The target is a surface-adhesin E family protein from Acinetobacter.

Target sequence: MSNVCLITFWYSLFIHVERRMNKLLFIALLLLGTNSLAATWEKVGENNASKYYFDSDSITPVNFKGKNIIKAWEKVVVKKPNGNTYKINDEVLSLTYFDCGSRLSGTKEIVTKRNGREIEDLSVSTNYPSLNDVVPESATEATFNSVCTTYQIKTGTRS

Starting binder: VRRVDLDFDDPDQPDAQLRFLIAQKLIDPGLDDPDDDDGDETLEAFLRRYAEHYPRGQGPVARRLLA

Predicted complex (target, then binder):
């Protein structure tokens, strides 16, 4: 007879604890999920005019005229205004194709953000962007090397 | 928001083509004179330097915009 009361008490206590744990677990999962959904901007460099980043989570394979290369988002944050075109803190995002083997790169799309809002989107209408040689000792070379190395690490390929 | 489907072979899109090249200058400062911090570079001077760095790809677009 007392066993029924003890079982009911422990069952009620267990349900109450489970509800609290479930809420805390759900909140924790939401926090973890939001963290993994955010872009991961890796800083490549900085000069007097701008800061340079790439999104390491955006590095993905893409077909370029039958060849498998990669693409990734780059970001430039403006520090010094450039004529009438860019203002301080403008974010210029570039979807760039990288041919790591041939050391070629080219831009498919450019998105400009100002004050957290997209103000311009220039997208190449052809299936493929034009690729150019990576200029030595440029910010593009620094980004190219960082993107290509990051991809090799993630996929386990050798350089 | 200004959204443009950019075709570098279309002669009727000079402003969008130019805006794209100006963004490329920002993205790759190695195309700029590394010594200068002047805001005085003319558009013609920029396009000429860009055409020299990318003789294939988009360099021909820069030469066309110069004309």
């Amino acid at each position: 007879m007392s066993n029924v009361c003890l079982i009911t008490f422990w069952y009620s206590l267990f349900i109450h604890v489970e509800r609290r744990m479930n809420k805390l677990l759900f909140i924790a999962l939401l926090l973890l999920g939001t963290n993994s959904l955010a872009a991961t901007w890796e800083k490549v460099g900085e000069n007097n005019a701008s800061k340079y980043y790439f999104d390491s989570d955006s590095i993905t394979p893409v077909n370029f005229k039958g060849k498998n290369i990669i693409k990734a988002w780059e970001k430039v944050v403006v520090k010094k205004p450039n004529g009438n075109t860019y203002k301080i803190n403008d974010e210029v995002l570039s979807l760039t194709y990288f041919d790591c083997g041939s050391r070629l790169s080219g831009t498919k799309e450019i998105v400009t953000k100002r004050n957290g809002r997209e103000i311009e989107d220039l997208s190449v209408s052809t299936n493929y962007p034009s690729l150019n040689d990576v200029v030595p000792e440029s910010a593009t070379e620094a980004t190219f090397n960082s993107v290509c190395t990051t991809y090799q690490i993630k996929t386990g390929t050798r350089s | 928001v200004r959204r443009v489907d950019l075709d570098f072979d279309d002669p009727d899109q000079p402003d969008a083509q130019l805006r794209f090249l100006i963004a490329q200058k920002l993205i790759d400062p190695g195309l700029d004179d590394p010594d200068d911090d002047d805001g005085d570079e003319t558009l013609e001077a920029f396009l000429r330097r860009y055409a020299e760095h990318y003789p294939r790809g988009q360099g021909p677009v820069a030469r066309r915009l110069l004309a």

Every structure and every effect on binding described here is computed, not measured.

## Round 1: Two loop positions

We begin with L31->M/G57->S, which comes out about level in the prediction, so the parent sequence stays. Both binder positions lie in loops at the fringe of the interface. L31 only brushes the target's V135, and methionine finds no lasting partner. Serine keeps glycine's faint contact with target S130 but not with N132.

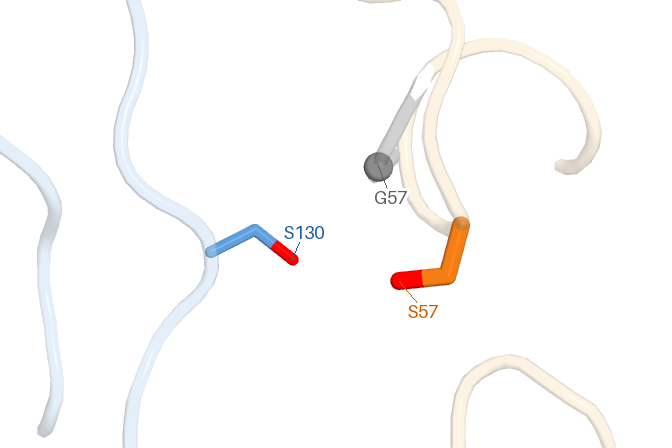
G57->S near target S130, with the old binder overlaid on the new pose, the old side chain gray, the new one orange and the target blue. Dashes in these pictures mark polar contacts in a single prediction; the text follows the consensus of the predictions, so the two can differ.

## Round 2: Valine 4 and phenylalanine 20

V4->A/F20->L is computed to be strongly unfavorable, and the binder can no longer be placed reliably. In the parent sequence, V4 on the binder's first strand rests against target L122, while F20 on its first helix spans target T107, I110, L122 and V124. Shrinking both probably leaves this hydrophobic patch underfilled.

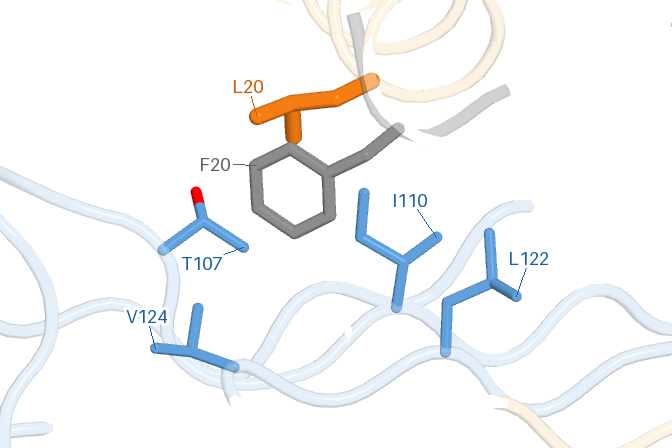
F20->L with target T107, I110, L122 and V124.

## Round 3: Leucine 6 and proline 29

With L6->R/P29->M, the modelled interface deteriorates and the binder docks differently. Its L6 pairs backbone to backbone with target S123 and S125, extending a beta sheet, and arginine loses that pairing. In the binder's loop, methionine gains a backbone hydrogen bond to target A139, but proline's snug fit against Y52 and A139 disappears.

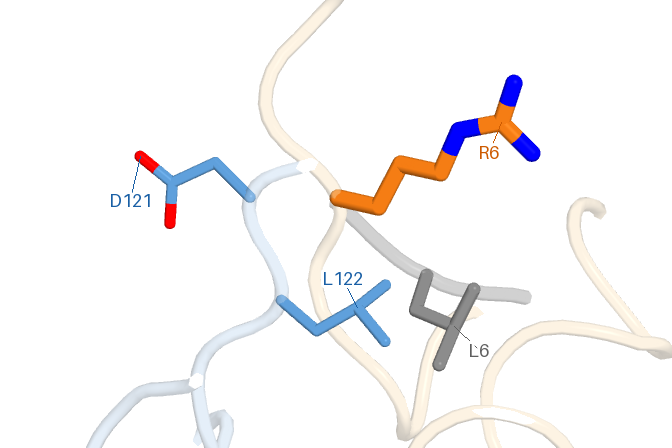
L6->R near target D121 and L122, with the old binder overlaid on the new pose.

## Round 4: Phenylalanine 8 and alanine 23

F8->I/A23->M scores below the parent sequence. On the binder's helix, methionine reaches beyond alanine's partner, target I110, to Y86 and E120. Meanwhile, binder position 8 loses its light touch on target V124, and P29 slips off target A139. Notice that a longer reach at one position need not improve the whole.

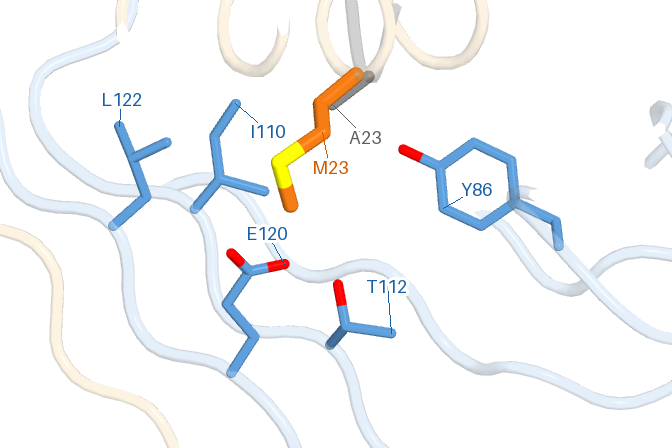
A23->M among target Y86, I110, T112, E120 and L122.

## Round 5: Valine 1 and alanine 23

Next, V1->N/A23->E comes out far behind in the prediction, with no trustworthy docking. The binder's V1 normally lies along target E118, I119 and E120, and A23 sits against I110. Glutamate there would put a charge beside a hydrophobic residue and near the target's acidic E120. That is a plausible cause, though asparagine may contribute.

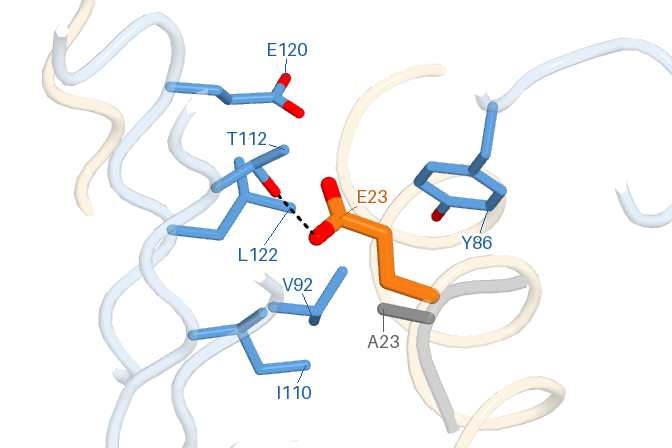
A23->E with target Y86, V92, I110, T112, E120 and L122.

## Round 6: Phenylalanine 20 and histidine 53

The pair F20->R/H53->Y scores far below the parent sequence and leaves the binder's placement uncertain. H53, on the binder's second helix, has no lasting target contact to lose. Suspicion therefore falls on arginine, which replaces an aromatic ring with a charged group among the target's I110, L122 and V124.

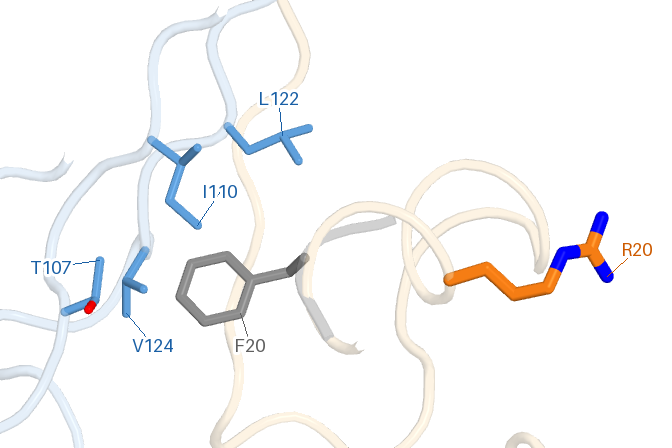
F20->R overlaid on the earlier pose, with target T107, I110, L122 and V124.

## Round 7: Leucine 6 and arginine 19

For L6->T/R19->E, the modelled interface deteriorates severely, and no dependable complex emerges. R19 on the binder's first helix forms a salt bridge with target E120, so glutamate would turn attraction into repulsion. Threonine could in principle keep the strand's backbone bonds, but we cannot separate the two effects.

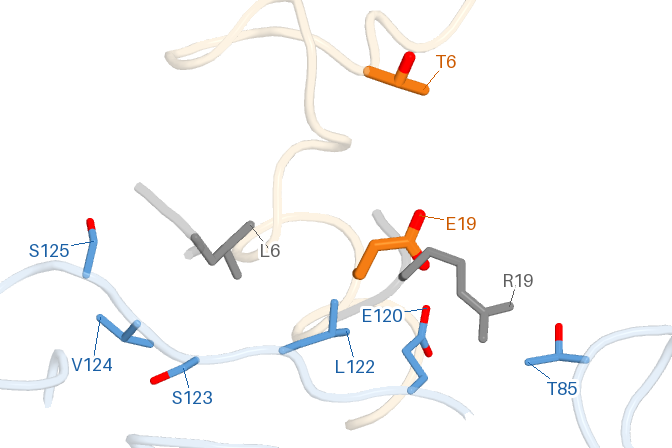
L6->T/R19->E overlaid on the earlier pose, with target T85, E120, L122, S123, V124 and S125.

## Round 8: Phenylalanine 20 and glycine 57

F20->L/G57->V falls far behind in the prediction, again without a credible docking. The binder's G57 only skims target S130 and N132, although valine might strain its loop. More telling, leucine at position 20 has now fared badly with two different partners, suggesting that this patch needs the breadth of phenylalanine's ring.

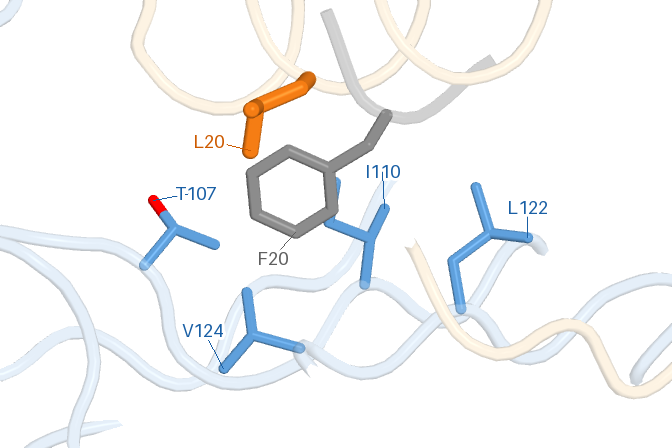
F20->L beside target T107, I110, L122 and V124.

## Round 9: Glutamine 24 and histidine 53

Q24->L/H53->R comes out ahead in the prediction and becomes the parent sequence. On the binder's first helix, glutamine's hydrogen bond to target T107 gives way to leucine's nonpolar contact with both T107 and I110. Arginine just grazes target V135. Widening the hydrophobic contact beside binder F20 is the likelier explanation, though the changes arrive together.

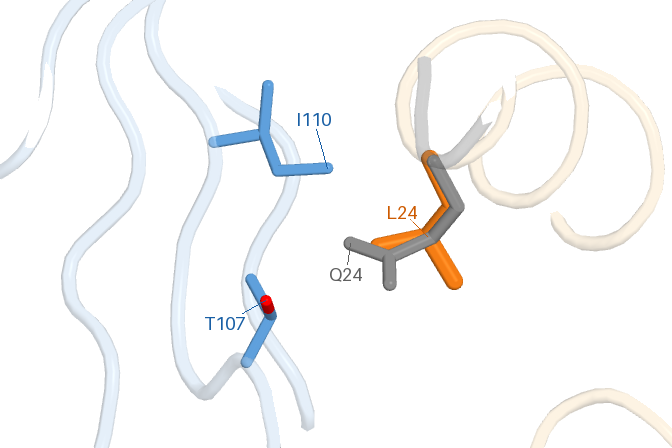
Q24->L with target T107 and I110.

## Round 10: Leucine 26 and glycine 57

Now take L26->V/G57->H, which is computed to be unfavorable. The binder's L26 reaches from the first helix to target V76, V78, Y86 and V92, and the shorter valine misses V78. Histidine gains a hydrogen bond to target S130, but that apparently cannot make up for a less well filled hydrophobic site.

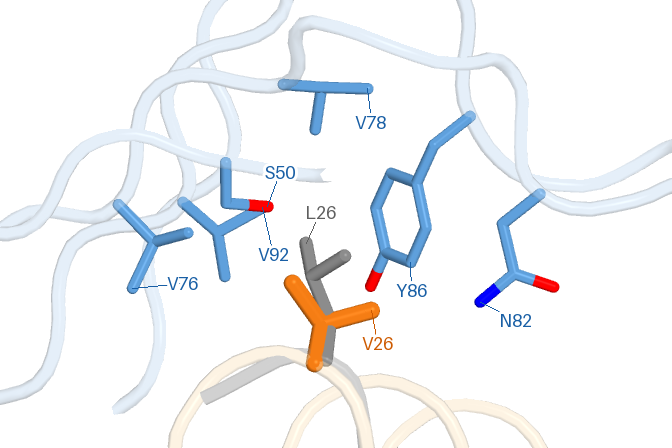
L26->V amid target S50, V76, V78, N82, Y86 and V92.

## Round 11: Two loop aspartates

The modelled interface deteriorates with D28->H/D35->E. Histidine preserves the binder's hydrogen bond and close contact with target T140, while glutamate loses a marginal contact with target N48. Binder L24 also comes away from target I110. That loss may matter, but the contacts offer no clear mechanism.

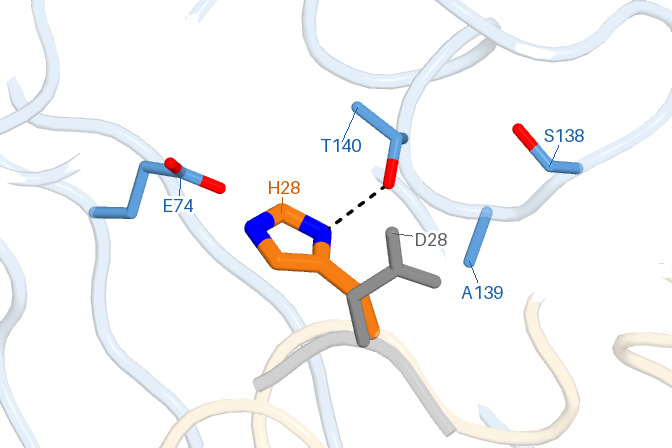
D28->H near target E74, S138, A139 and T140.

## Round 12: Aspartate 5 and arginine 53

D5->T/R53->Y scores far above the parent sequence and takes its place. Tyrosine settles against target V135, which arginine only grazed. Threonine, like aspartate, hardly touches target S123 and S125, but its branched side chain generally suits a beta strand. Elsewhere, binder D28 gains a hydrogen bond to the backbone of target T140, and L31 meets target S138. Either change, or both, could be responsible.

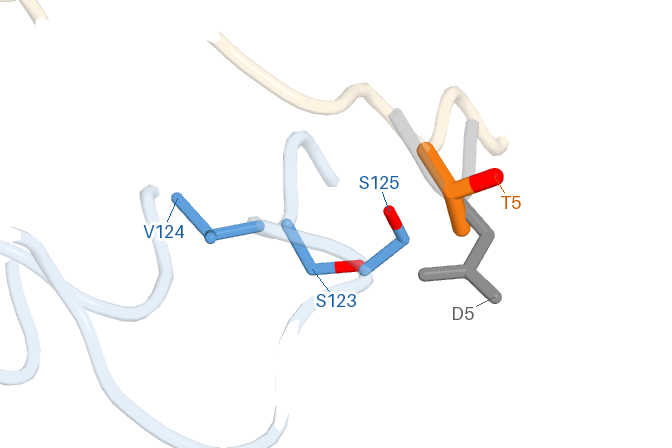
D5->T alongside target S123, V124 and S125.

## Round 13: Threonine 5 and leucine 24

T5->P/L24->Q is computed to be highly unfavorable. Proline lacks a backbone NH and tends to distort strands, and indeed binder R2 loses its backbone bonds to target I119 and D121. Glutamine, meanwhile, gives up target I110 and scarcely reaches T107. The prediction drops despite a new salt bridge from binder R3 to target E109.

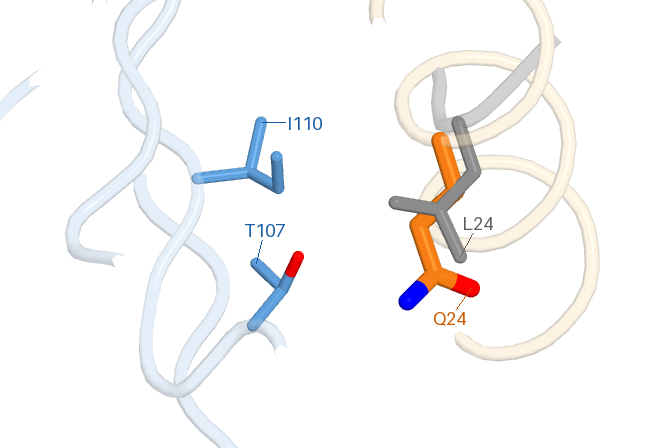
L24->Q with target T107 and I110.

## Round 14: Proline 14 and isoleucine 22

With P14->A/I22->R, the design comes out far behind in the prediction. Both positions are on the binder's first helix: 14 stays clear of the target, and 22 only brushes target T85 and Y86 with either side chain. The effect may be indirect, since binder R19 leaves target L122, L31 leaves S138, and D28 loses its bond to T140's backbone.

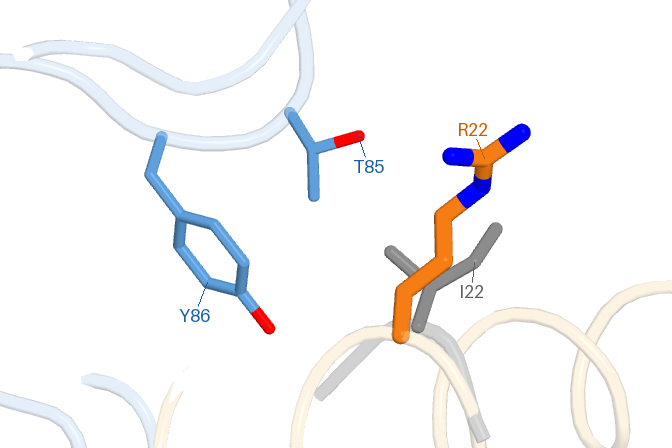
I22->R next to target T85 and Y86.

## Round 15: Proline 14 and tyrosine 53

P14->A/Y53->R scores far below the parent sequence. Arginine still lies against target V135, and alanine remains away from the target, so local contacts explain little. Again, binder R19 loses target L122 and D28 loses T140's backbone. Perhaps proline sets the start of the helix, or tyrosine's rigid ring steadies the binder.

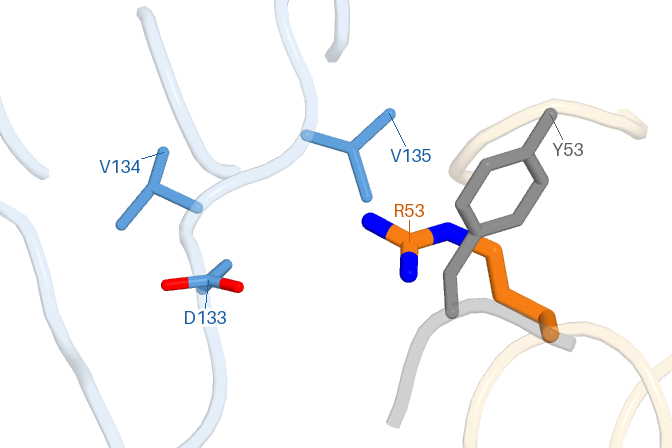
Y53->R by target D133, V134 and V135.

## Round 16: Leucine 31 and arginine 49

The modelled interface deteriorates sharply under L31->P/R49->W. In the binder's loop, proline trades leucine's contact with target S138 for V135 and E137. Tryptophan, on the second helix, also reaches target V135, where arginine had no stable partner. These new contacts may come at the price of a constrained loop or crowding near binder Y53.

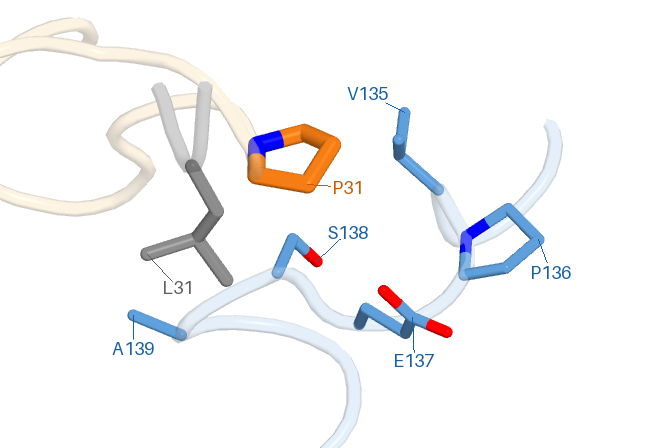
L31->P along target V135, P136, E137, S138 and A139.

## Round 17: Leucine 6 and aspartate 37

L6->S/D37->T comes out far behind in the prediction. Serine keeps the binder strand's backbone bonds to target S123 and S125, but threonine loses the loop's hydrogen bond to target N48. Binder R56 also lets go of target L131. Intact pairing at position 6 is evidently not enough, and leucine may help support the binder's own fold.

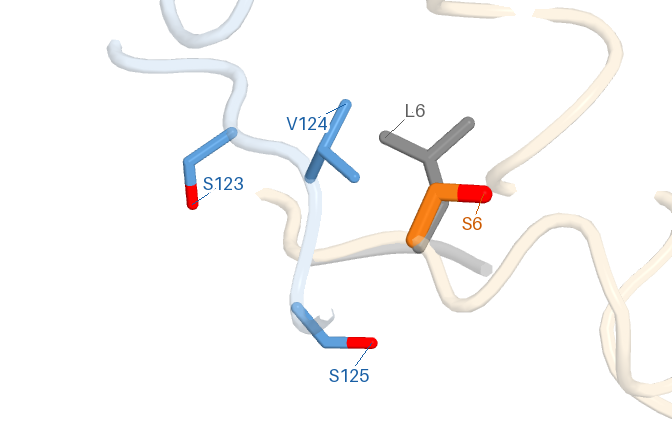
L6->S beside target S123, V124 and S125.

## Round 18: Threonine 42 and tyrosine 54

Consider T42->R/Y54->D, which is computed to be strongly unfavorable. Binder loop position 42 has no regular target partner either way. At 54, aspartate gains hydrogen bonds to target N132 but abandons V135, which tyrosine covered, and binder P29 loses target Y52. The polar gains seem a poor exchange for that nonpolar contact.

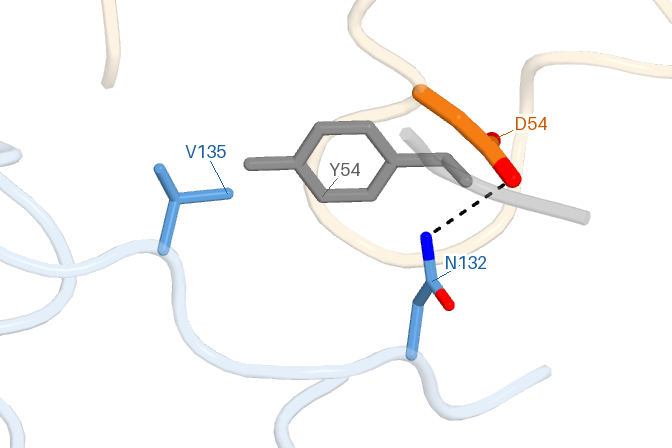
Y54->D with target N132 and V135.

## Round 19: Isoleucine 22 and tyrosine 53

I22->R/Y53->R scores far below the parent sequence, and the binder shifts on the target. Position 22 still only skims target T85 and Y86, while 53 loses hold of V135. Binder F8, R19 and L24 part from target V124, L122 and I110, respectively. Both changes have fared badly before, but neither is ever tested alone.

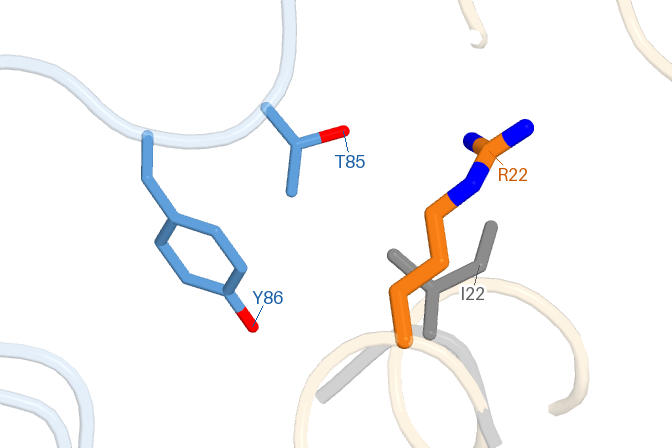
I22->R near target T85 and Y86.

## What this target asks of a binder

The best design is the one from round 12. It carries D5->T/Q24->L/H53->Y relative to the start and comes out far ahead of it in the prediction, with a confidently modelled interface.

Final binder: VRRVTLDFDDPDQPDAQLRFLIALKLIDPGLDDPDDDDGDETLEAFLRRYAEYYPRGQGPVARRLLA

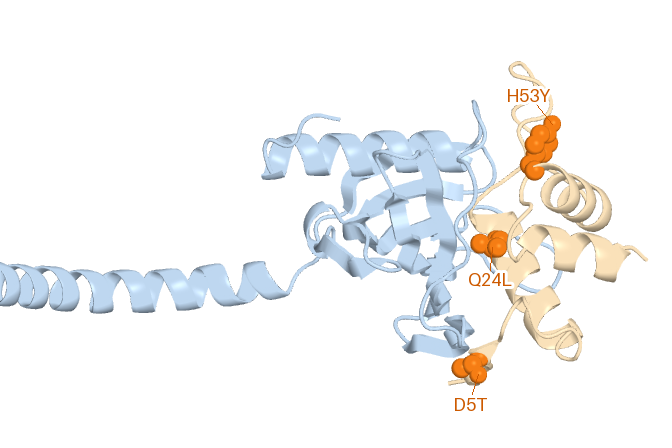
The final complex, with the target pale blue, the binder pale orange and the side chains that differ from the start as orange spheres.

So what do the predictions favor? Since changes always come in pairs, preferences at single positions are inferences. First, they favor a regular binder strand, with R2, V4 and L6 bonding backbone to backbone along target I119 to S125, and threonine at position 5.

Second, they favor a hydrophobic helix face. The binder's aromatic F20, small A23 and nonpolar L24 cover the patch around target I110, while L26 and I27 meet target V76 and V92. Beside them, a positive R19 complements target E120.

Third, they favor tyrosines at binder positions 53 and 54 against target V135, supported by loop contacts: binder D28 with target T140, P29 with Y52 and A139, and D37 with N48.

The predictions disfavor shrinking the hydrophobic anchors, putting charges at binder positions 20 or 23, reversing the charge at 19, and placing proline in the strand. They also caution against trading nonpolar contact for an extra hydrogen bond, and against assuming that a residue with little target contact is free to change.